# Fitting a Nanobody to a GHKL Domain from Bacteroidota

The target is a GHKL domain-containing protein from Bacteroidota; GHKL domains are best known as an ATP-binding fold. The binder is a nanobody of 117 residues. Every structure and every binding outcome described here is computed, and nothing has been measured.

Target sequence: MEMLHLKSQVNPHFFFNTLNNLYGLVEKDPKEAQSLILKLSDLMRYSIYEGQNEWVSLESEIDYLRNFVELHKNRYHKKVDVKFDTTINAEGYRIMPLLLILLVENAFKHGVEKLRDNAFVKMELIADDGHISFSIINNYDKEEEETNEPGGIGISNLKRRLEIGYKKKHDLHISKDDETFTAQLTLHKV

Starting binder sequence: QVQLAESGGGLVQPGGSLRLSCSASGGILGVFLVGWYRQAPGKQRELVASIKMIFEGKTNYADSVKGRFTISRDNVEKRVYLEMNNLKPEDTAVYYCNAKRGKDEYWGQGTQVTVSS

Predicted starting complex, target first:
């Protein structure tokens, strides 16, 4: 039985836009383009192979997120302030793969991509006592606000996956004020 | 399940100070907001101060306590405090700690603060 995770875990718009960015960079900065090709290859390999697993190491998922962020930062002609702090108190944490990326994609799509300048994304991951908490905050342009619910399709996909892999073992908080969008996902010990 | 316990209440004269403490059994990981509420006899429970538990911990205060009360958190001791200064008789109430995690809300049993000469 083929899982639908690969289709839902791979964002074709991101990969297509990254390839277009690479096309533009080949003449301007070929060493940067080579670096981005390797990062994109690593992301695709992770999505295709590790994304098929029920569980992956937390460290591998964090590495995936950091590579994704680097590729996103290189797409923009504007400065984007991105911070990603992690505090992990023990070895051996496991996580459903390609779960946190849905929150990260949301922050870039609805915040960073729609802001002219001063875009920021802060991320904080804390793993303690068998629990994992991931928090993300981004600014957004209130005048570019969509009519759809906050988070859109990405948040709906996240909630569906949480009901599969973390039924009754998760908390998700989403809030929005005049200038920022905040999400916190806590995954409890299974 | 988060179980909250308040401490630090008591009797104090007008102009005095008290420090309330809120602790949680089962830890506070995943709690995104902690608030102090108060309820005087015959009145509705009202928010006094709140602090976000993520990132820099932004705070919010009711107008009636701004400049006199300070909410803070101690990540090492995993406690949230309410420093109450220049107390007035109208601050007399039962003070409750409130924690929000996901869509759930947890309340403590309350601690009595009485400001009277």
């Amino acid at each position: 039985m083929e899982m639908l995770h690969l289709k839902s875990q791979v964002n074709p718009h991101f990969f297509f836009n990254t390839l277009n960015n690479l096309y533009g960079l080949v003449e301007k900065d070929p060493k940067e383009a080579q670096s981005l090709i390797l990062k994109l290859s690593d992301l695709m390999r992770y999505s295709i192979y590790e994304g098929q697993n029920e569980w992956v190491s937390l460290e591998s998922e964090i590495d995936y997120l950091r590579n994704f962020v680097e590729l996103h930062k290189n797409r923009y002609h504007k400065k984007v302030d991105v911070k990603f702090d992690t505090t992990i108190n023990a070895e051996g944490y496991r996580i459903m793969p390609l779960l946190l990326i849905l929150l990260v994609e949301n922050a870039f799509k609805h915040g960073v991509e729609k802001l002219r300048d001063n875009a920021f994304v802060k991320m904080e991951l804390i793993a303690d006592d068998g629990h994992i908490s991931f928090s993300i905050i981004n600014n957004y342009d209130k005048e570019e606000e969509e009519t759809n619910e906050p988070g859109g399709i990405g948040i709906s996909n996240l909630k569906r996956r949480l009901e599969i892999g973390y039924k009754k073992k998760h908390d998700l908080h989403i809030s929005k004020d005049d200038e920022t969008f905040t999400a916190q996902l806590t995954l409890h010990k299974v | 399940q988060v179980q909250l316990a308040e401490s630090g209440g008591g009797l104090v004269q007008p102009g005095g100070s008290l420090r309330l403490s809120c602790s949680a059994s089962g830890g506070i990981l995943g709690v995104f907001l902690v608030g102090w509420y108060r309820q005087a006899p015959g009145k509705q429970r009202e928010l006094v101060a709140s602090i976000k538990m993520i990132f820099e911990g932004k705070t919010n205060y009711a107008d009636s306590v701004k400049g006199r009360f300070t909410i803070s958190r101690d990540n090492v001791e995993k406690r949230v405090y309410l420093e109450m200064n220049n107390l007035k008789p109208e601050d007399t109430a039962v003070y409750y700690c409130n924690a929000k995690r996901g869509k759930d809300e947890y309340w403590g049993q309350g601690t009595q603060v009485t400001v009277s000469s």

Residues are numbered sequentially along each chain. The starting design lies against a group of target strands and touches them with all three CDRs. In CDR1, L29 rests on I126, H131 and S133 of the target, and F32 sits against H173. In CDR2, I54 meets S135, F55 spreads over K122, M123, E124, S135, I136 and I137, and E56 forms a salt bridge with K122. In CDR3, R101 pairs with D171, while D104 places a second negative charge near that same aspartate. From the framework, K78 forms a salt bridge with D128. This design is the first baseline.

## Trial 1: L29V/I54S/R101T/G102S

The binder bearing L29V/I54S/R101T/G102S is predicted to perform about like the baseline, which stays in place. V29 shifts to H131, T186 and H188, S54 makes only slight contact, and T101 gives up the salt bridge with D171. In exchange, S102 hydrogen-bonds to D171 and rests on H173, where G102 made little contact. A fair inference is that the new polar contacts offset the lost ones, though the four mutations are not separated.

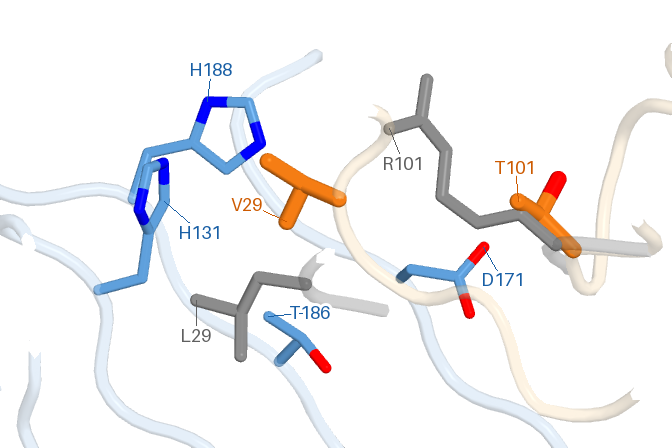
L29V and R101T near target residues H131, D171, T186 and H188, with old side chains gray, new ones orange and the target blue. Here and below, any dashes link polar atoms that lie close in one sampled model; the text goes by what most predictions agree on, which may be fewer bonds.

## Trial 2: F32M/E56D/G102S/D104G

The F32M/E56D/G102S/D104G variant is predicted to engage the target far less strongly than the baseline does, so the baseline is unchanged. The model finds no reliable placement for this binder, leaving no new contacts to read. Before the change, F32 sits against H173 and E56 pairs with K122. Aspartate keeps the charge of E56 on a shorter side chain, and methionine lacks the ring of F32; either may contribute, but this is inference.

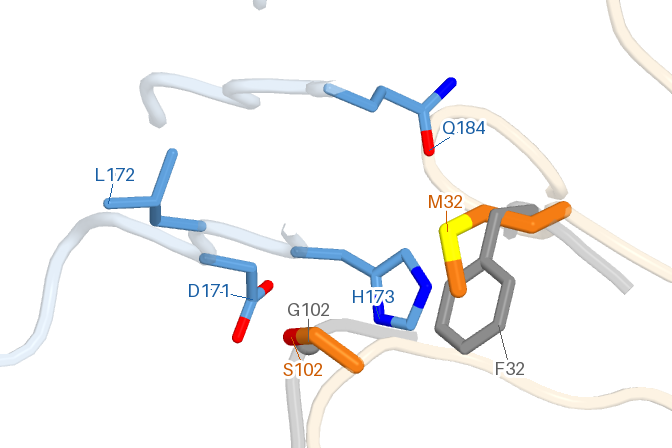
G102S and F32M near target residues D171, L172, H173 and Q184.

## Trial 3: L29S/G30H/V31N

Binding to the target is what is examined for the L29S/G30H/V31N variant, and the predicted result is a large loss relative to the baseline, which carries on. Three neighboring CDR1 positions change at once, and the predicted complex is not trustworthy enough to interpret. L29 had been resting on I126, H131 and S133. Serine is smaller and polar, so it probably cannot replace that hydrophobic contact, but the shares of H30 and N31 remain unknown.

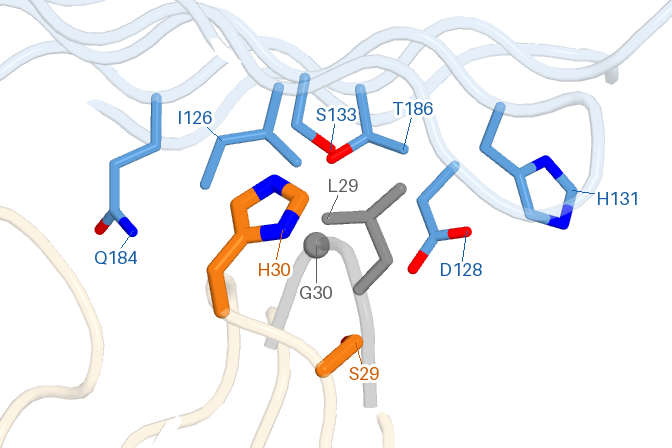
L29S and G30H near target residues I126, D128, H131, S133, Q184 and T186.

## Trial 4: F32S/I54S/R101Y/G102N

The binder bearing F32S/I54S/R101Y/G102N is predicted to perform far worse than the baseline, which is kept. Again the model settles on no dependable pose. The mutations remove the ring that F32 places against H173, the contact of I54 with S135 and the salt bridge from R101 to D171. Small, polar S32 offers no aromatic surface to H173, which is a plausible part of the loss, though not one this combination can isolate.

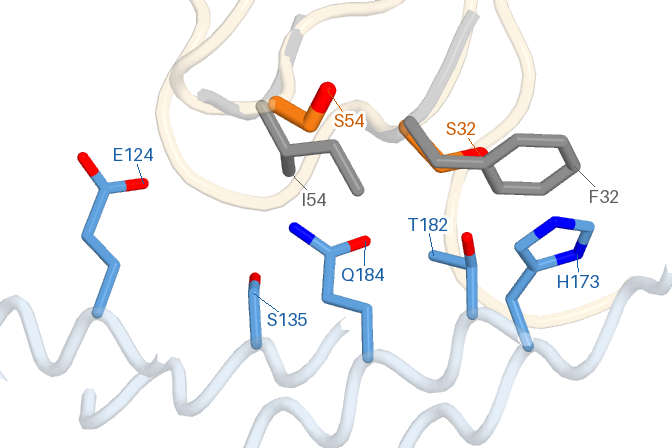
I54S and F32S, laid onto the earlier pose, near target residues E124, S135, H173, T182 and Q184.

## Trial 5: G27P/F32Y/I54R/R101T

The G27P/F32Y/I54R/R101T variant is predicted to engage the target more strongly than the baseline does, and it becomes the new baseline with all four mutations. Y32 keeps its place against H173, R54 now lies along I126, and P27 makes slight contact with H131. T101 loses the salt bridge with D171, yet the backbones of G102 and K103 both gain hydrogen bonds to that residue, and D104 no longer sits close to it. These new bonds may compensate for the lost charge pair, but the gain belongs to the set.

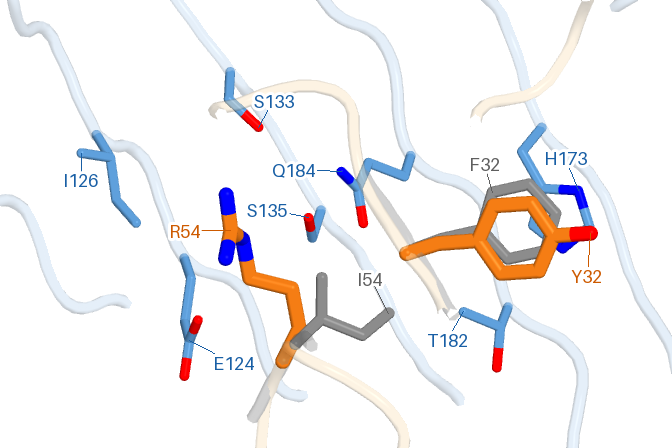
I54R and F32Y near target residues E124, I126, S133, S135, H173, T182 and Q184.

## Trial 6: G30S/F55M/G102N

Binding to the target is what is examined for the G30S/F55M/G102N variant, and the predicted result is a large loss relative to the baseline, which is retained. Here the pose is readable, and it looks busy. M55 touches the same six target residues as F55, S30 hydrogen-bonds to H188, and N102 adds a side-chain hydrogen bond to the backbone of L172. Only the backbone bond from K103 to D171 disappears. The contacts do not explain so large a drop.

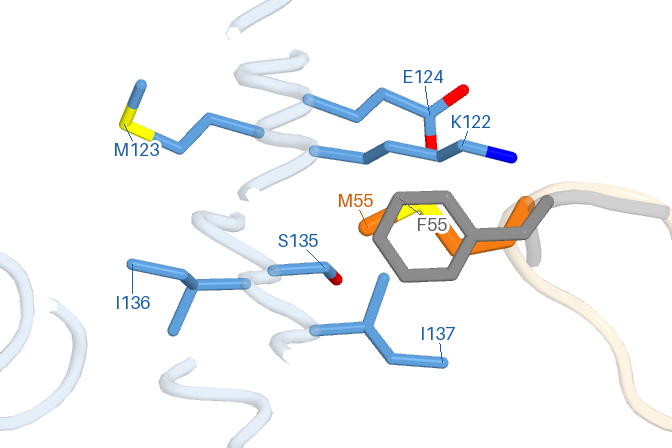
F55M near target residues K122, M123, E124, S135, I136 and I137.

## Trial 7: G30L/V31I/Y32F/F55Y

The binder bearing G30L/V31I/Y32F/F55Y is predicted to perform far worse than the baseline, which remains. Y32F restores the residue of the starting design, while the other three mutations are new. No credible pose emerges, so there is no way to see what replaces the contacts of Y32 with H173 or of F55 with its strand residues. With four mutations together, the cause stays open.

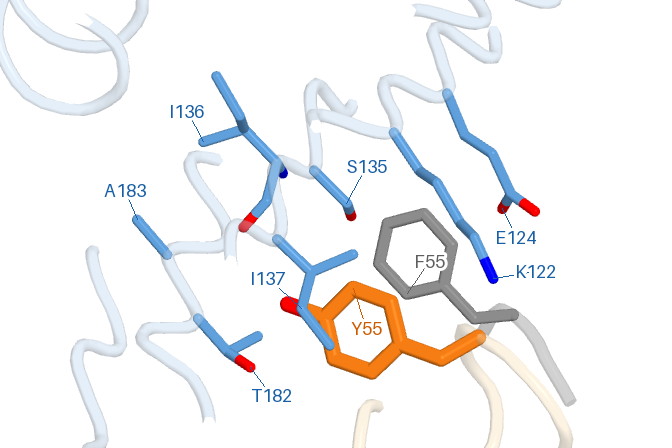
F55Y, laid onto the earlier pose, near target residues K122, E124, S135, I136, I137, T182 and A183.

## Trial 8: L29F/G30S/Y32I/F55E

The L29F/G30S/Y32I/F55E variant is predicted to engage the target far less strongly than the baseline does, and the baseline holds. The model cannot place the binder with confidence. F55E puts a negative charge where an aromatic ring had covered M123, I136 and I137, a poor match for those hydrophobic side chains. That is a likely contributor by inference, alongside the loss of the Y32 ring at H173.

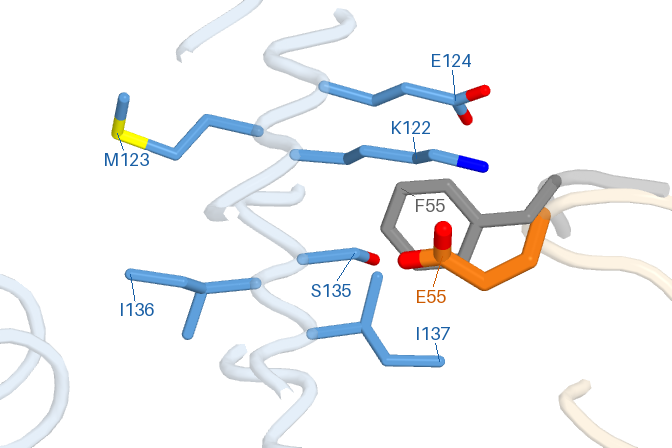
F55E, laid onto the earlier pose, near target residues K122, M123, E124, S135, I136 and I137.

## Trial 9: Y32N/F55I/K103R

Binding to the target is what is examined for the Y32N/F55I/K103R variant, and the predicted result is a large loss relative to the baseline, which is not replaced. The pose is too uncertain to list contacts. I55 is still hydrophobic, but both Y32 and F55 lose their aromatic rings in this variant, which may be what hurts. K103R keeps the positive charge at a position that had reached D171 through its backbone, and its own effect is not resolved.

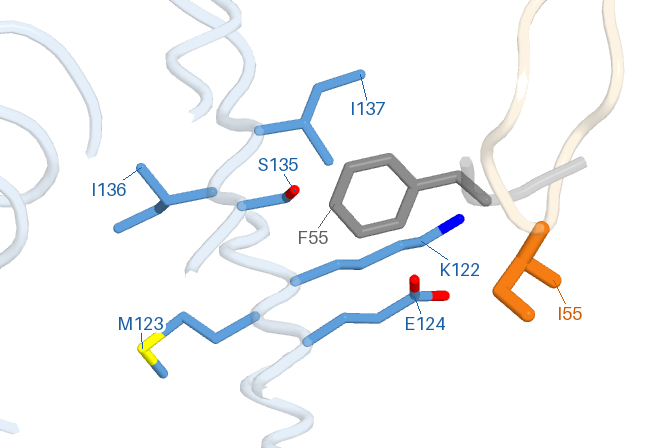
F55I, laid onto the earlier pose, near target residues K122, M123, E124, S135, I136 and I137.

## Trial 10: F55Y

The binder bearing F55Y is predicted to perform far worse than the baseline, which stays. This mutation stands alone, so the loss belongs to it. Tyrosine keeps the aromatic ring and adds a hydroxyl, and the model no longer gives a convincing pose. The inference is that the added polar group fits poorly where F55 lies against M123, I136 and I137.

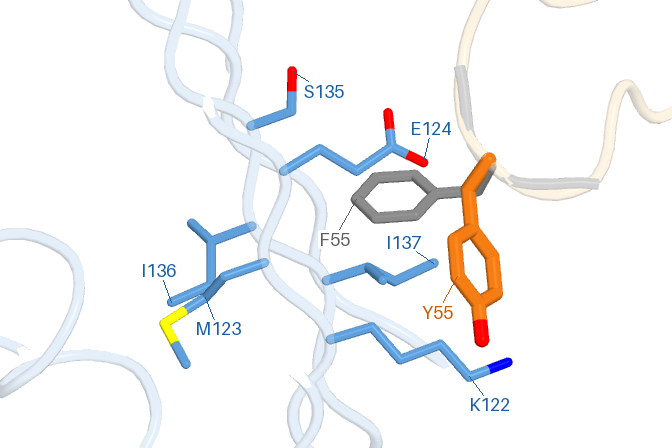
F55Y on its own, laid onto the earlier pose, near target residues K122, M123, E124, S135, I136 and I137.

## Trial 11: G30Y

The G30Y variant is predicted to engage the target about as strongly as the baseline does, so G30 is kept. Y30 rests on H131, D171 and T186, where glycine made only slight contact. L29 also gains a backbone hydrogen bond to T186, and R54 reaches Q184. The contacts do not explain why this larger interface brings no predicted gain.

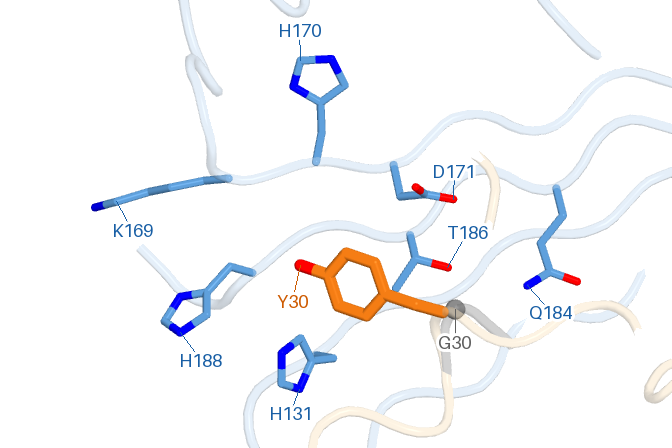
G30Y near target residues H131, K169, H170, D171, Q184, T186 and H188.

## Trial 12: V31Q

Binding to the target is what is examined for the V31Q variant, and the predicted result is a large loss relative to the baseline, which keeps V31. The valine touches Q184 only lightly, yet replacing it alone leaves the model without a dependable pose. Glutamine is longer and polar, so position 31 probably prefers a hydrophobic side chain, even with little direct contact.

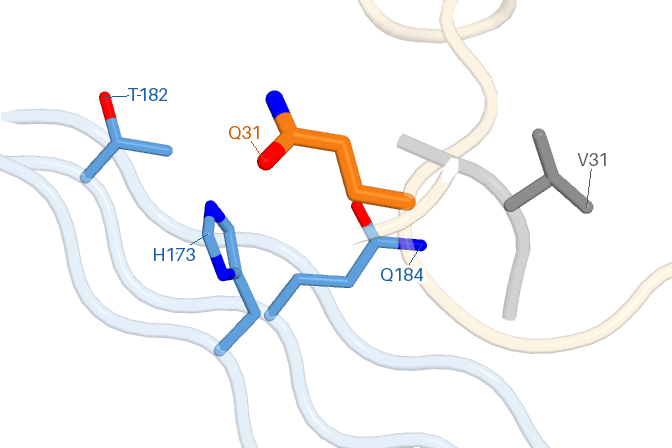
V31Q near target residues H173, T182 and Q184.

## Trial 13: G30R/F55S/K58M/G102E

The binder bearing G30R/F55S/K58M/G102E is predicted to perform far worse than the baseline, which is unaltered. No usable pose results. Serine at 55 is too small and polar to cover the surface that F55 occupies, a reasonable partial explanation. K58M also removes a charge that lies near D177, and G102E adds a negative one near D171, but the combination cannot divide the blame.

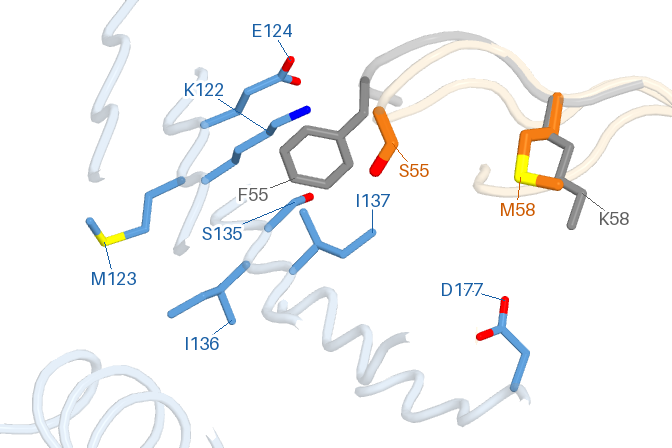
F55S and K58M, laid onto the earlier pose, near target residues K122, M123, E124, S135, I136, I137 and D177.

## Trial 14: L29F/G30S/E56N/G102S

The L29F/G30S/E56N/G102S variant is predicted to engage the target far less strongly than the baseline does, and the baseline continues. The predicted arrangement is unreliable. Asparagine has no charge, so N56 cannot form the salt bridge that E56 makes with K122. This may matter, as may the bulkier F29 in place of a leucine that touches I126, D128, H131 and S133.

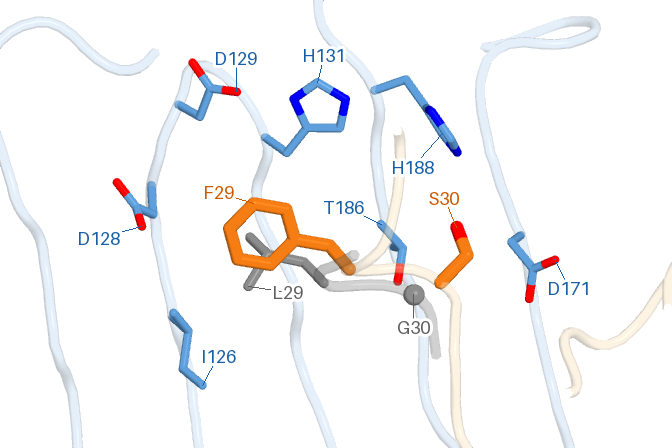
L29F and G30S near target residues I126, D128, D129, H131, D171, T186 and H188.

## Trial 15: L33K/R54Y/F55L

Binding to the target is what is examined for the L33K/R54Y/F55L variant, and the predicted result is a large loss relative to the baseline, which persists. The binder has no well-defined pose. L33 has no steady contact with the target, whereas R54 lies along I126 and F55 covers the K122 to I137 patch. Leucine stays hydrophobic but lacks an aromatic ring, one possible reason among three mutations.

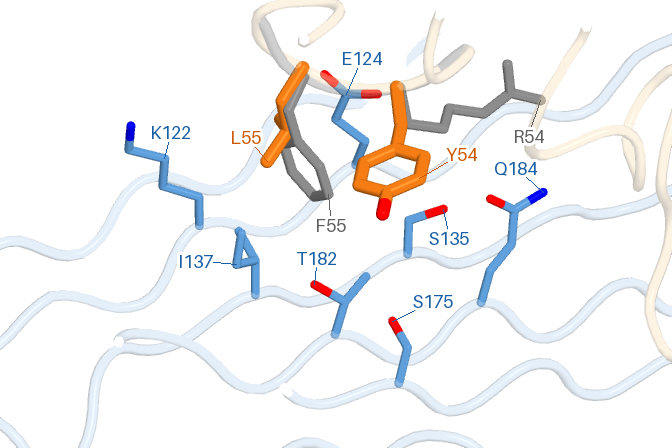
F55L and R54Y, laid onto the earlier pose, near target residues K122, E124, S135, I137, S175, T182 and Q184.

## Trial 16: K103N

The binder bearing K103N is predicted to outperform the baseline and takes its place. As a single mutation, it owns the gain. K103 reaches D171 only through its backbone. N103 keeps that bond, and its side chain adds hydrogen bonds to D171 and to the backbone of H170. The shorter, polar amide probably suits this spot because it can bond to both residues.

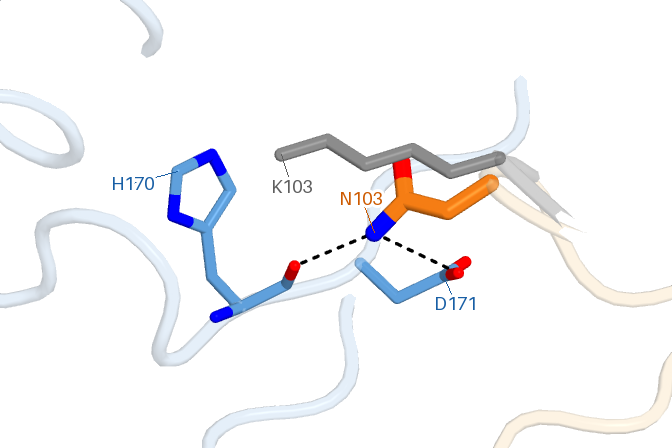
K103N near target residues H170 and D171.

## Trial 17: K58S

The K58S variant is predicted to engage the target about as strongly as the baseline does, so K58 stays for now. The lysine forms a salt bridge with D177, and S58 has no steady contact with the target. Losing that charge pair at no predicted cost suggests it contributes little.

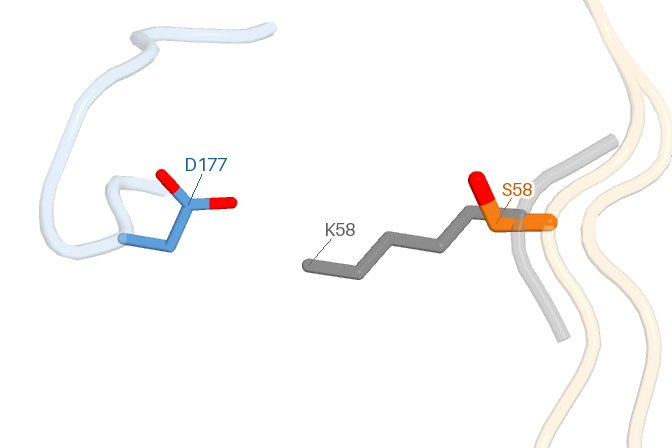
K58S near target residue D177.

## Trial 18: G30E/V31I/K58S

Binding to the target is what is examined for the G30E/V31I/K58S variant, and the predicted result is a gain over the baseline, so all three mutations are carried forward. E30 rests on D171 and T186 and hydrogen-bonds to H188, with a backbone bond to Q184. I31 also bonds to Q184 through its backbone, and R54 gains a hydrogen bond to S133. The cost is a like charge near D171, which the new bonds may outweigh. K58S alone is neutral, so the gain more likely comes from G30E, V31I or both.

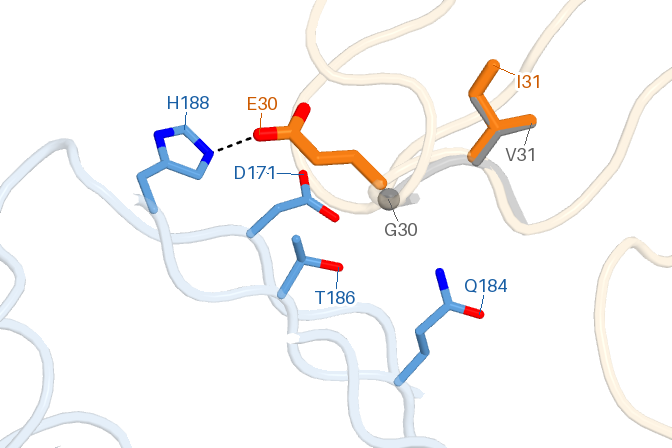
G30E and V31I near target residues D171, Q184, T186 and H188.

## The best design

The last variant is the overall best, predicted to bind far better than the starting design. It carries G27P, G30E, V31I, F32Y, I54R, K58S, R101T and K103N.

Final binder sequence: QVQLAESGGGLVQPGGSLRLSCSASGPILEIYLVGWYRQAPGKQRELVASIKMRFEGSTNYADSVKGRFTISRDNVEKRVYLEMNNLKPEDTAVYYCNAKTGNDEYWGQGTQVTVSS

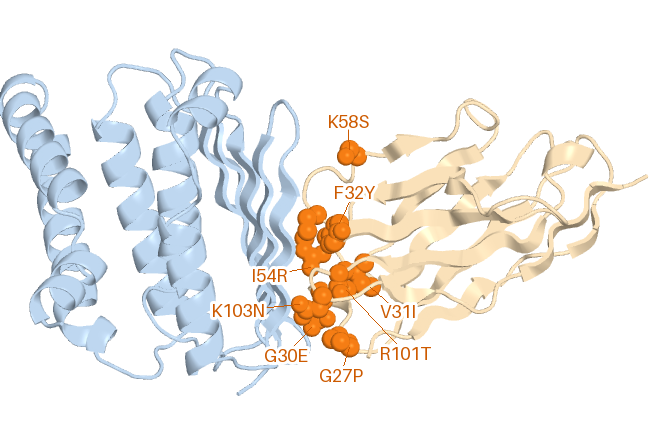
The whole final complex, with the target pale blue, the binder pale orange and the side chains that differ from the start shown as orange spheres.

## What this target wants from a binder

The predictions favor phenylalanine at binder position 55, facing K122, M123, E124 and S135 to I137. All six replacements tried there coincide with large losses, and tyrosine fails on its own. Position 32 favors an aromatic side chain against H173: phenylalanine and tyrosine both appear in baselines, while methionine, serine, isoleucine and asparagine appear only in losing combinations.

At position 29, leucine is the safest choice. Valine is tolerated once, while serine and phenylalanine occur only in losing sets. Position 31 favors valine or isoleucine over glutamine. Position 30 is less settled: glutamate belongs to a winning set and tyrosine is neutral, but serine, histidine, leucine and arginine appear in losing ones.

Arginine at 54 is favored as part of a winning set. Glutamate at 56 is worth keeping for K122, since aspartate and asparagine appear only in losses, though never alone. Around D171, asparagine at 103 has the clearest support, and glycine at 102 is the cautious choice. Salt bridges are not equally valuable here: those from R101 and K58 can go without a predicted penalty. Nor is contact count a reliable guide, since some variants gain contacts without any predicted benefit.